Fitting a minibinder to 8-oxo-dGTP diphosphatase

How does a small helical protein hold on to a surface that is part oily and part polar? That is the problem at this site on 8-oxo-dGTP diphosphatase from Blautia. Loops carrying phenylalanine, proline and methionine lie among histidines, serines and exposed backbone. A binder has to cover the nonpolar groups while offering the polar ones something in return for the water they lose. Every structure and every change in binding here is a computational prediction, not an experimental observation.

The target sequence is: MTELWDLYDKFRQKTGRFHERGKPVPEGYLHIIIHVWIRDREGRYLMSQRHPKKSFPLMWECTGGAVIAGEDSLTGAMREVKEELGVTLDRDKGVLFKSECQESHKVFYDVWLFQYDQEGPLVLQPEEVVAARWMNENEIRKCAREGCLMPMLNYYEDVFSYEKTLV

Our starting binder, 68 residues long, is: MTPREIAKETIRARRAAGKPSASFQAYFDIYDELRARGDLSNKEANAIVKAIVDLSDDGELSDGEDFQ

Backbone model:
């Protein structure tokens, strides 16, 4: 089964054109990639460890993926978390923390933050995730200092501060 | 060579090849290229990509610009 993406223009309007994952995105078109941060009421974040066969093997990250055809960014964020961790997020508990347009790489990067308190076991996607942990801020900082955090998550301190601003 | 020195060489080589060097997808491609060399560990490649990300954040690195 082939994964399809809606293609957008630089003004974030759907163009009506679909794109097959794995082929070069045509010039002048973009697609959406999401990152999803999940925080519980104790101030911990649900982090996942990449499978050893993936790029950046064994590094820790938040959930990420591409938005597929027919869904918006919020729906894509919730779907990726469900697929990778078996968690059903509440759409009313999510905020778009950051959105960034990278025309040179033909992507919109959306960073979501959700409130979620785990009530049942996680169900990890075995080809993608080998472990998941709730990490407090200091544990994430330690992971970063030890070279075990995905380097593109360098903005992680801003996520911590965003939660405090909302109170 | 330090991770920062390797990062600068990597950026120059990618710019010379007409490849992006300062975006999310570029970092994945750079990581894979570094590992394909066969002489760098996972953590060494990660440190180089981290240096590239940091250079981008400091304004010393953007697409279409050279740096010293």
């Amino acid at each position: 089964m082939t994964e399809l993406w809606d293609l957008y223009d630089k003004f974030r309007q759907k163009t009506g054109r679909f794109h097959e994952r794995g082929k070069p995105v045509p010039e002048g078109y973009l697609h959406i990639i999401i990152h999803v941060w999940i925080r519980d009421r104790e101030g911990r974040y649900l982090m996942s460890q990449r499978h050893p066969k993936k790029s950046f093997p064994l590094m820790w990250e938040c959930t990420g993926g591409a938005v597929i055809a027919g869904e918006d960014s919020l729906t894509g964020a919730m779907r990726e978390v469900k697929e990778e961790l078996g968690v059903t997020l509440d759409r009313d508990k999510g905020v778009l923390f950051k959105s960034e347009c990278q025309e040179s790489h033909k992507v919109f990067y959306d960073v979501w933050l959700f409130q979620y308190d785990q009530e049942g076991p996680l169900v990890l996607q075995p080809e993608e995730v080998v472990a998941a942990r709730w990490m407090n801020e200091n544990e994430i900082r330690k992971c970063a200092r030890e070279g075990c955090l995905m380097p593109m998550l360098n903005y992680y301190e801003d996520v911590f501060s965003y939660e405090k601003t909302l109170v | 060579m330090t991770p920062r020195e390797i990062a600068k060489e990597t950026i120059r080589a990618r710019r010379a090849a007409g490849k992006p060097s300062a975006s999310f997808q570029a970092y994945f491609d750079i990581y894979d290229e570094l590992r394909a060399r066969g002489d760098l560990s996972n953590k060494e490649a990660n440190a180089i990509v981290k240096a590239i990300v940091d250079l981008s954040d400091d304004g010393e690195l953007s697409d279409g610009e050279d740096f010293q």

The binder docks mainly through its second and third helices. From helix 2, Phe24, Tyr27 and Phe28 gather around the target's Met152, while Tyr31 lies against the target's Phe56 and Pro57. Helix 3 runs across the target's Pro151. All substitutions are in the binder, and each mutant is built from and compared with the parent sequence, meaning the best design so far.

We begin in helix 2 with Gln25 to Glu and Phe28 to Leu. This mutant is a much poorer predicted binder. Position 25 has no stable partner in either form. Phe28, however, spans the target's Phe56, Met150 and Met152, and leucine reaches only Phe56. The binder's Phe24 also loses the target's His35 and Tyr109. The lost packing is a likely cause, though this pair alone cannot separate the substitutions.

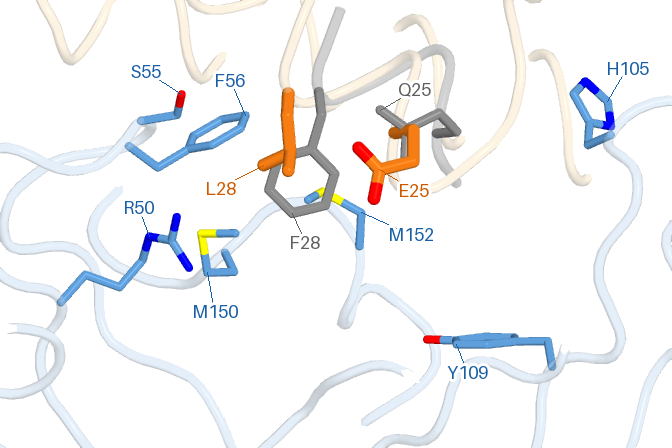
Phe28 to Leu and Gln25 to Glu near the target's Phe56, Met150 and Met152, with old side chains in gray, new ones in orange and target residues in blue. In every panel, a dashed line is a polar contact in that particular model; a bond that most other predictions lack is treated as absent in the text.

Changing Asp32 to Ser, further along helix 2, gives a poorer predicted binder. The aspartate hydrogen-bonds to the target's Ser55, whereas serine finds no lasting contact. It can form hydrogen bonds too, but is probably too short to make this one.

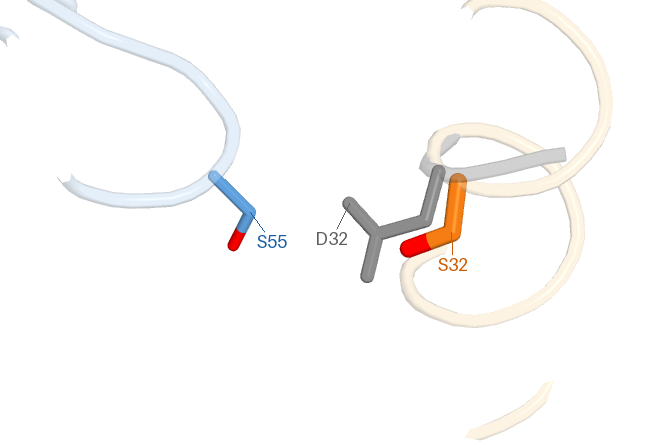
Asp32 to Ser beside the target's Ser55.

In helix 3, Asn42 to Tyr makes a poorer predicted binder. Asparagine both rests on the target's Pro57 and hydrogen-bonds to its backbone. Tyrosine keeps only the packing, which suggests that a large ring does not repay the loss of a well-placed amide.

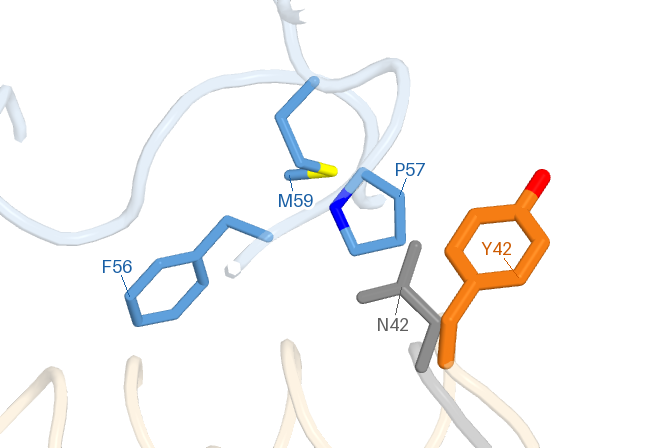
Asn42 to Tyr with the target's Phe56, Pro57 and Met59.

With Gln25 to Thr and Asn46 to Ala together, predicted binding is about unchanged. Position 25 still has no regular partner. Asn46, in helix 3, touches the target's Met59 and Pro151 and hydrogen-bonds to the backbone of Gly147. Alanine gives up the bond and Pro151, keeps Met59 and picks up Phe56. The exchange may be roughly even, and we keep the parent sequence.

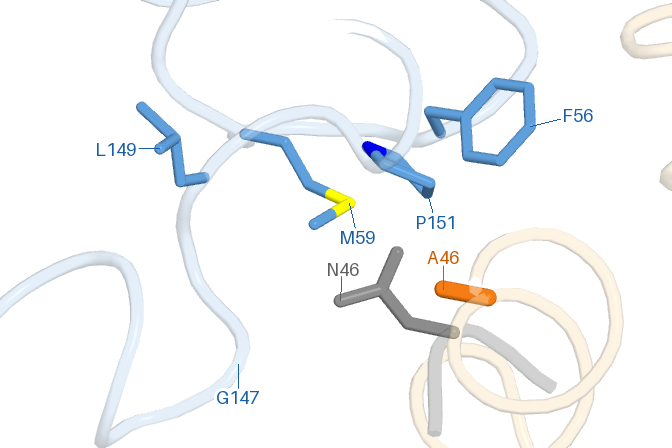
Asn46 to Ala among the target's Phe56, Met59, Gly147 and Pro151.

Now take Phe28 to Leu by itself. The result is a much poorer predicted binder. Once more leucine holds on to the target's Phe56 and lets go of both methionines. This substitution is therefore enough to account for the first mutant's large loss. Being hydrophobic does not suffice here, and a branched side chain apparently cannot cover what the flat ring covers.

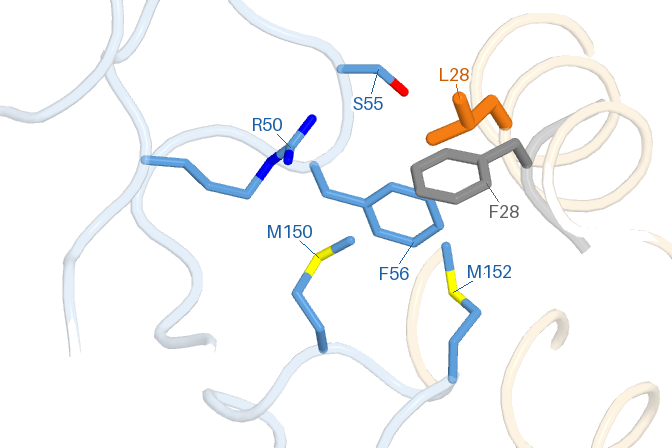
Phe28 to Leu with the target's Phe56, Met150 and Met152.

Combining Tyr31 to Leu with Asp54 to Thr yields a far poorer predicted binder. In the parent sequence, Tyr31 lies across the target's Ser55, Phe56 and Pro57, while Asp54, in helix 3, only grazes the target's Asn154. The mutant cannot be placed reliably on the target, so we have no new contacts to read. Suspicion falls on the tyrosine, which has more to lose.

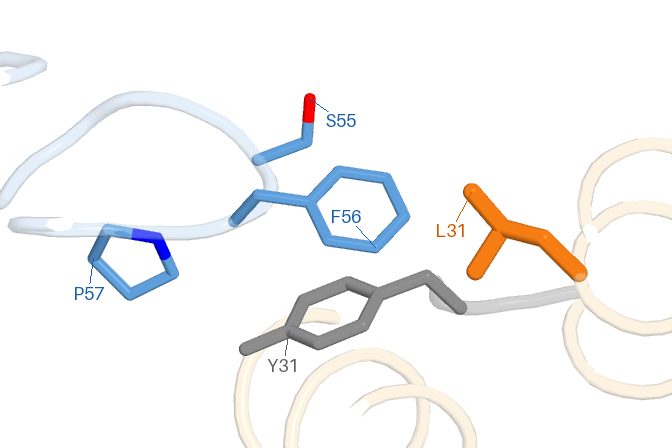
Tyr31 to Leu at the target's Ser55, Phe56 and Pro57.

Phe28 to Glu gives a mutant that is neither a better nor a poorer predicted binder. Glutamate abandons the two methionines, but forms a salt bridge with the target's Arg50, packs against Ser55 and Phe56, and hydrogen-bonds to Ser55 through its own backbone. The binder's Tyr31 and Asn42 each shed a contact. The charge pair plausibly makes up for the lost packing, something leucine cannot do. The parent sequence stays.

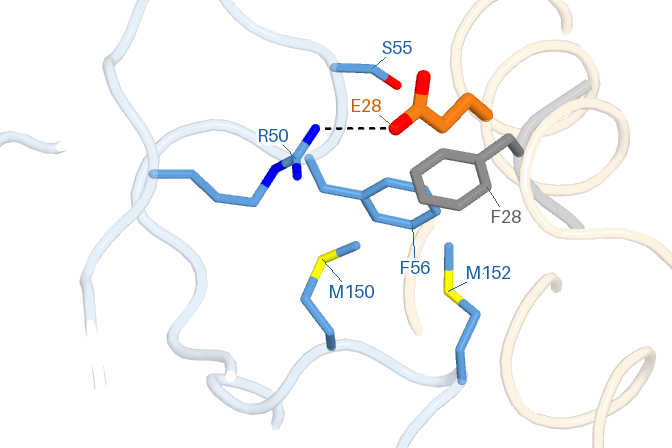
Phe28 to Glu with the target's Arg50, Ser55, Phe56, Met150 and Met152.

Next come Phe24 to Tyr and Val53 to Ile, and the mutant is a better predicted binder. Tyrosine keeps the ring's contacts with the target's His35, Tyr109 and Met152, and adds Ile33. It also hydrogen-bonds to His35 and, through its backbone, to Gln102. In helix 3, the larger isoleucine stays on the target's Pro151 and trades polar Asn154 for nonpolar Met152. Either substitution could be helping, and both go into the new parent sequence.

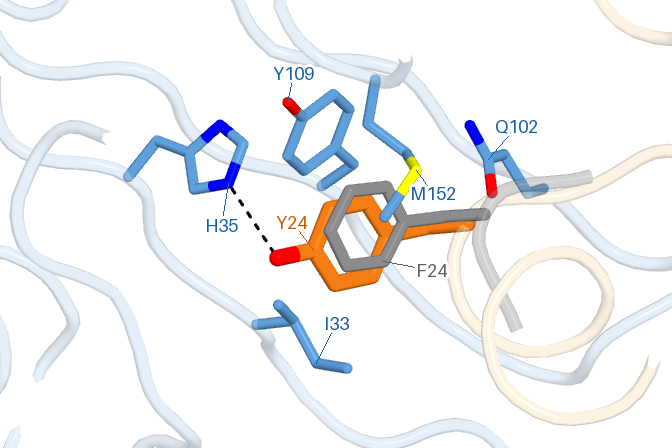
Phe24 to Tyr among the target's Ile33, His35, Gln102, Tyr109 and Met152.

On that background, Tyr27 to Phe with Ile53 to Ser produces a poorer predicted binder. Phe27 keeps the target's Met152 and adds His105. Serine, though, leaves Pro151 and Met152 and merely brushes His105. Hydrogen bonds from the binder's Tyr24 to the target's His35, and from its Lys43 to the target's Glu146 backbone, also disappear. A small polar residue seems ill suited to the nonpolar patch under position 53.

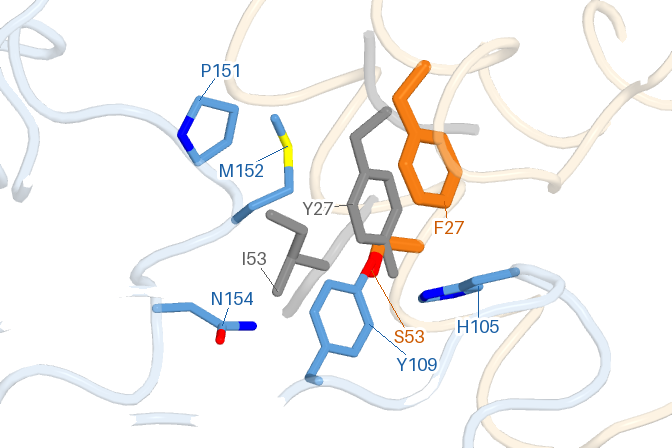
Tyr27 to Phe and Ile53 to Ser near the target's His105, Pro151 and Met152.

Tyr27 to Phe alone is a better predicted binder, and becomes the parent sequence. That points to Ser53 as the liability in the previous pair. The ring again packs on the target's His105 and Met152, and its neighbors adjust. The binder's Tyr24 loses its hydrogen bond to His35, but gains the target's Val107 and a backbone-to-backbone bond with His105. The binder's Ser56 makes a backbone hydrogen bond to the target's Ser104, while Ser23 and Asp57 each lose a contact. Removing the hydroxyl may let helix 2 settle more comfortably.

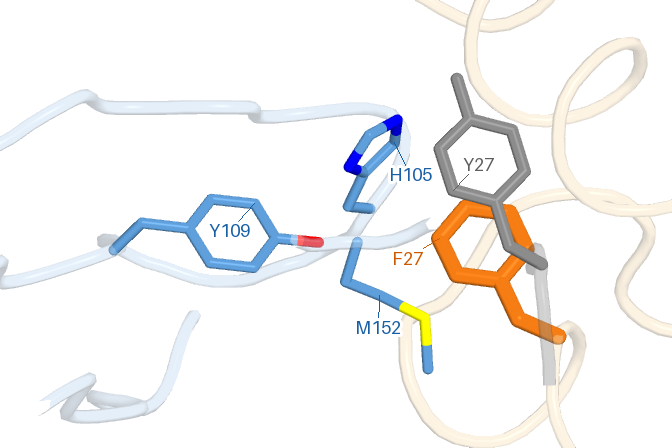
Tyr27 to Phe with the target's His105, Tyr109 and Met152.

Pairing Phe27 to Tyr with Lys43 to Glu gives a much poorer predicted binder. Tyr27 touches the same two target residues as phenylalanine, but the binder's Tyr24 loses the target's Val107, Tyr109 and the backbone bond to His105. In helix 3, Lys43 packs on the target's Glu146 and hydrogen-bonds to its backbone, whereas glutamate touches only Gly147. Undoing the previous gain presumably costs something, and placing an acid near an acid may cost more.

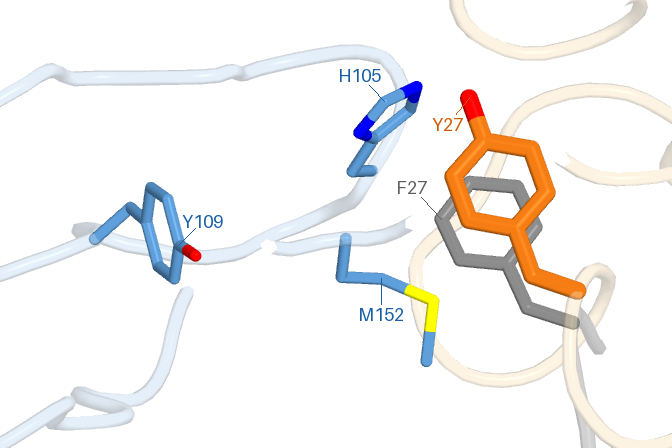
Phe27 to Tyr with the target's His105, Tyr109 and Met152.

Tyr24 to Phe and Ile53 to Val, which restore two starting residues, make a far poorer predicted binder. Phe24 retains the target's Ile33, Tyr109 and Met152, but lacks Val107 and the backbone bond to His105. Valine keeps Met152 and loses Pro151. The pair matters with Phe27 in place too, although we still cannot divide the credit.

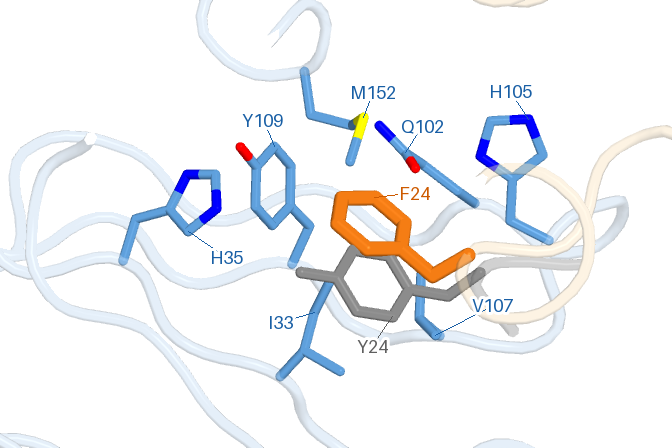
Tyr24 to Phe among the target's Ile33, His105, Val107, Tyr109 and Met152.

Tyr31 to Leu, this time on its own, is a much poorer predicted binder. Tyrosine covers the target's Phe56 and Pro57, and with leucine there is again no trustworthy docked structure. So the loss needs no help from position 54. Aromatic rings stack well against proline and phenylalanine, and this one may anchor its end of helix 2.

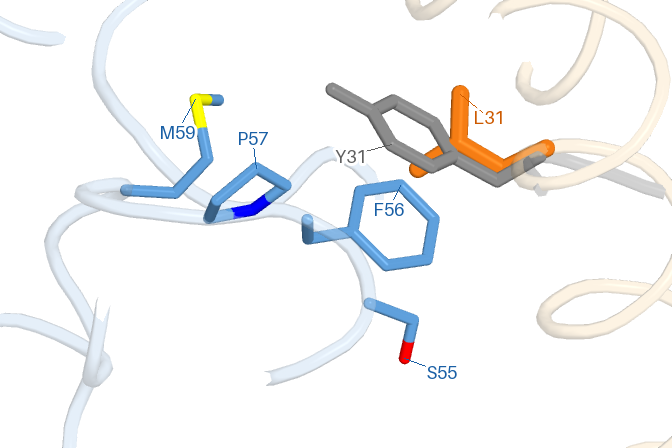
Tyr31 to Leu near the target's Ser55, Phe56, Pro57 and Met59.

With Ala22 to Thr and Gln25 to Glu, we get a better predicted binder. Ala22, in the loop before helix 2, scarcely reaches the target's Ser104 and His105, while threonine hydrogen-bonds to the Ser104 backbone. Glu25 packs on the target's Trp5 and hydrogen-bonds to its His31, where glutamine has no stable partner. Glutamate makes neither contact in our first mutant, so its role seems to depend on the surrounding sequence. Both substitutions are carried forward, and their separate contributions are unknown.

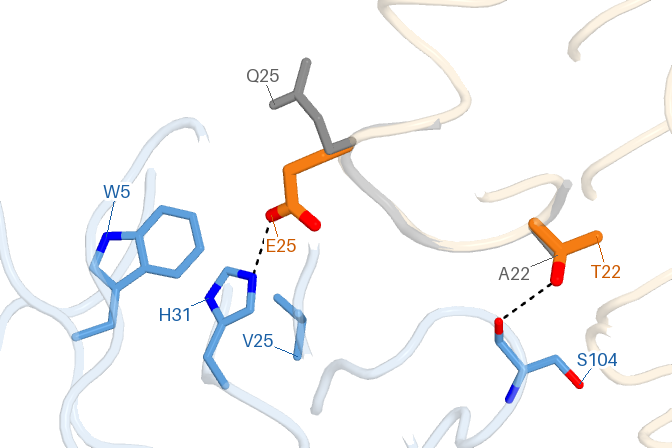
Gln25 to Glu and Ala22 to Thr with the target's Trp5, His31 and Ser104.

The mutant carrying Phe27 to Arg and Tyr31 to Met is a poorer predicted binder. Arginine preserves the packing on the target's His105 and Met152 and adds hydrogen bonds to His105 and Tyr109. Methionine keeps the target's Phe56 but misses Pro57. Losing the ring at 31 would fit the leucine results, though partly burying a charge at 27 could also be costly.

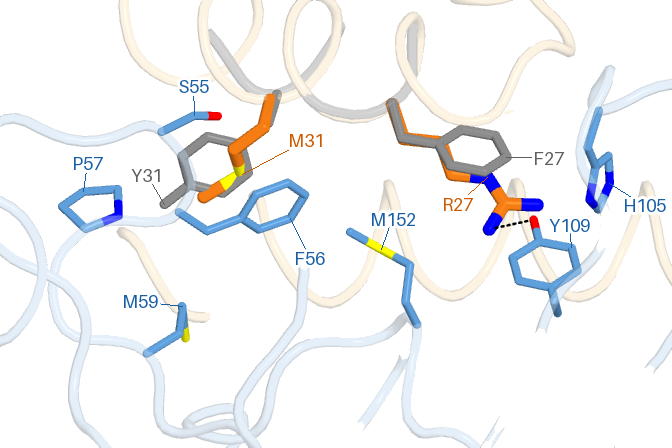
Phe27 to Arg and Tyr31 to Met with the target's Phe56, Pro57, His105, Tyr109 and Met152.

Phe28 to Trp gives a poorer predicted binder. Tryptophan retains the target's Phe56 and both methionines and reaches Arg50. It loses the packing and backbone hydrogen bond that Phe28 makes with the target's Ser55 in this parent sequence, while the binder's Asn42 gains contacts. These changes do not clearly explain the result, but the larger ring may fit awkwardly.

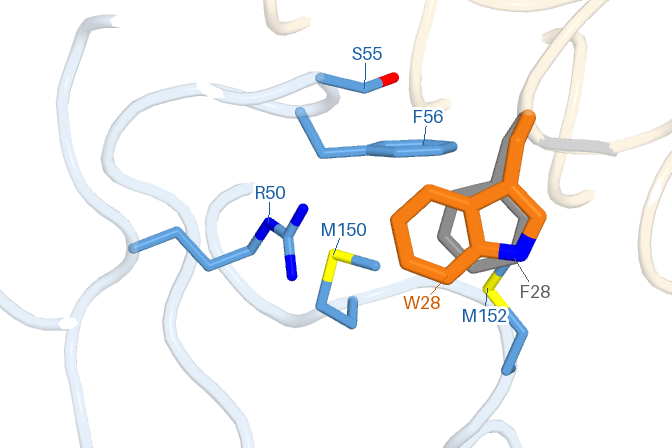
Phe28 to Trp with the target's Arg50, Ser55, Phe56, Met150 and Met152.

From Tyr24 to Thr together with Gly59 to Pro comes a much poorer predicted binder. Threonine hydrogen-bonds to the target's Tyr109, but surrenders all the tyrosine's packing and its backbone bond to His105. The binder's Glu25 also comes off the target's Trp5. Position 59, in a binder loop, has no consistent contact either way. The missing ring is the likely culprit, although proline could also distort that loop.

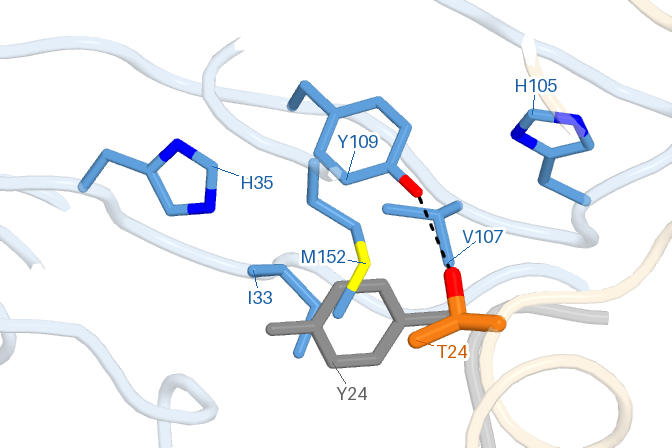
Tyr24 to Thr among the target's Ile33, His105, Val107, Tyr109 and Met152.

Asp57 to Glu, in helix 3, leaves us with an about equally good predicted binder. Aspartate hydrogen-bonds to the target's Gln102 but sits close to the like-charged Glu100. Glutamate loses that close approach, packs on Gln102 and hydrogen-bonds to the target's Asn154 instead. One polar arrangement seems as good as the other, and the parent sequence is retained.

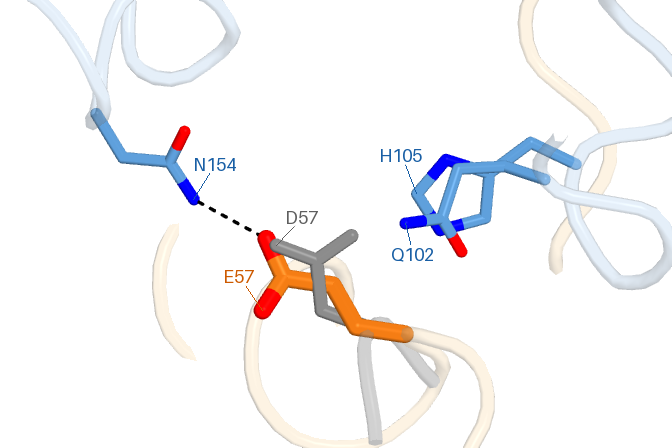
Asp57 to Glu with the target's Gln102, His105 and Asn154.

The best design overall thus carries Ala22 to Thr, Phe24 to Tyr, Gln25 to Glu, Tyr27 to Phe and Val53 to Ile. It is a much better predicted binder than the starting design, and its interface is modelled with confidence.

Its sequence is: MTPREIAKETIRARRAAGKPSTSYEAFFDIYDELRARGDLSNKEANAIVKAIIDLSDDGELSDGEDFQ

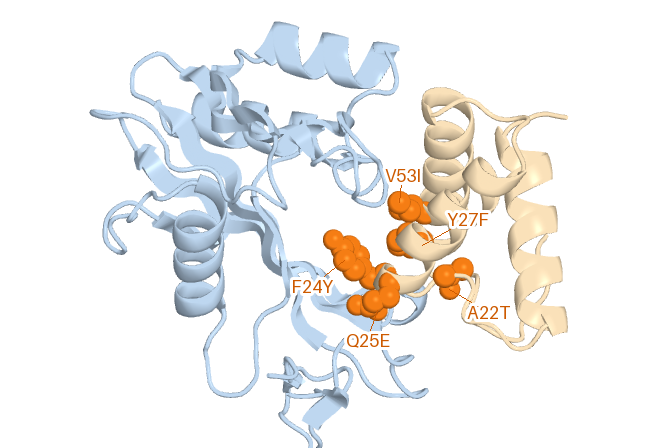
The whole final complex, with the target in pale blue, the binder in pale orange and the side chains that differ from the start as orange spheres.

So what does this target want? The predictions favor an aromatic face on helix 2: Tyr24 against the target's Ile33, Val107, Tyr109 and Met152, Phe27 against His105 and Met152, Phe28 across Phe56 and the two methionines, and Tyr31 on Phe56 and Pro57. At binder position 28, glutamate paired with the target's Arg50 does about as well in the one background tested. From helix 3, they favor a sizeable nonpolar residue, Ile53, over the target's Pro151 and Met152.

Around that core, the predictions favor polar side chains that reach a definite partner: Asp32 to the target's Ser55, Asn42 near its Pro57 and, on evidence from paired substitutions only, Thr22 to its Ser104, Glu25 to its His31 and Lys43 to its Glu146. Binder positions 46 and 57 appear more forgiving. The choices to avoid, by these predictions, are leucine at 28 or 31, tryptophan at 28, serine at 32 or 53, tyrosine at 27 or 42 and, less certainly, a small residue at 24 or an acid at 43.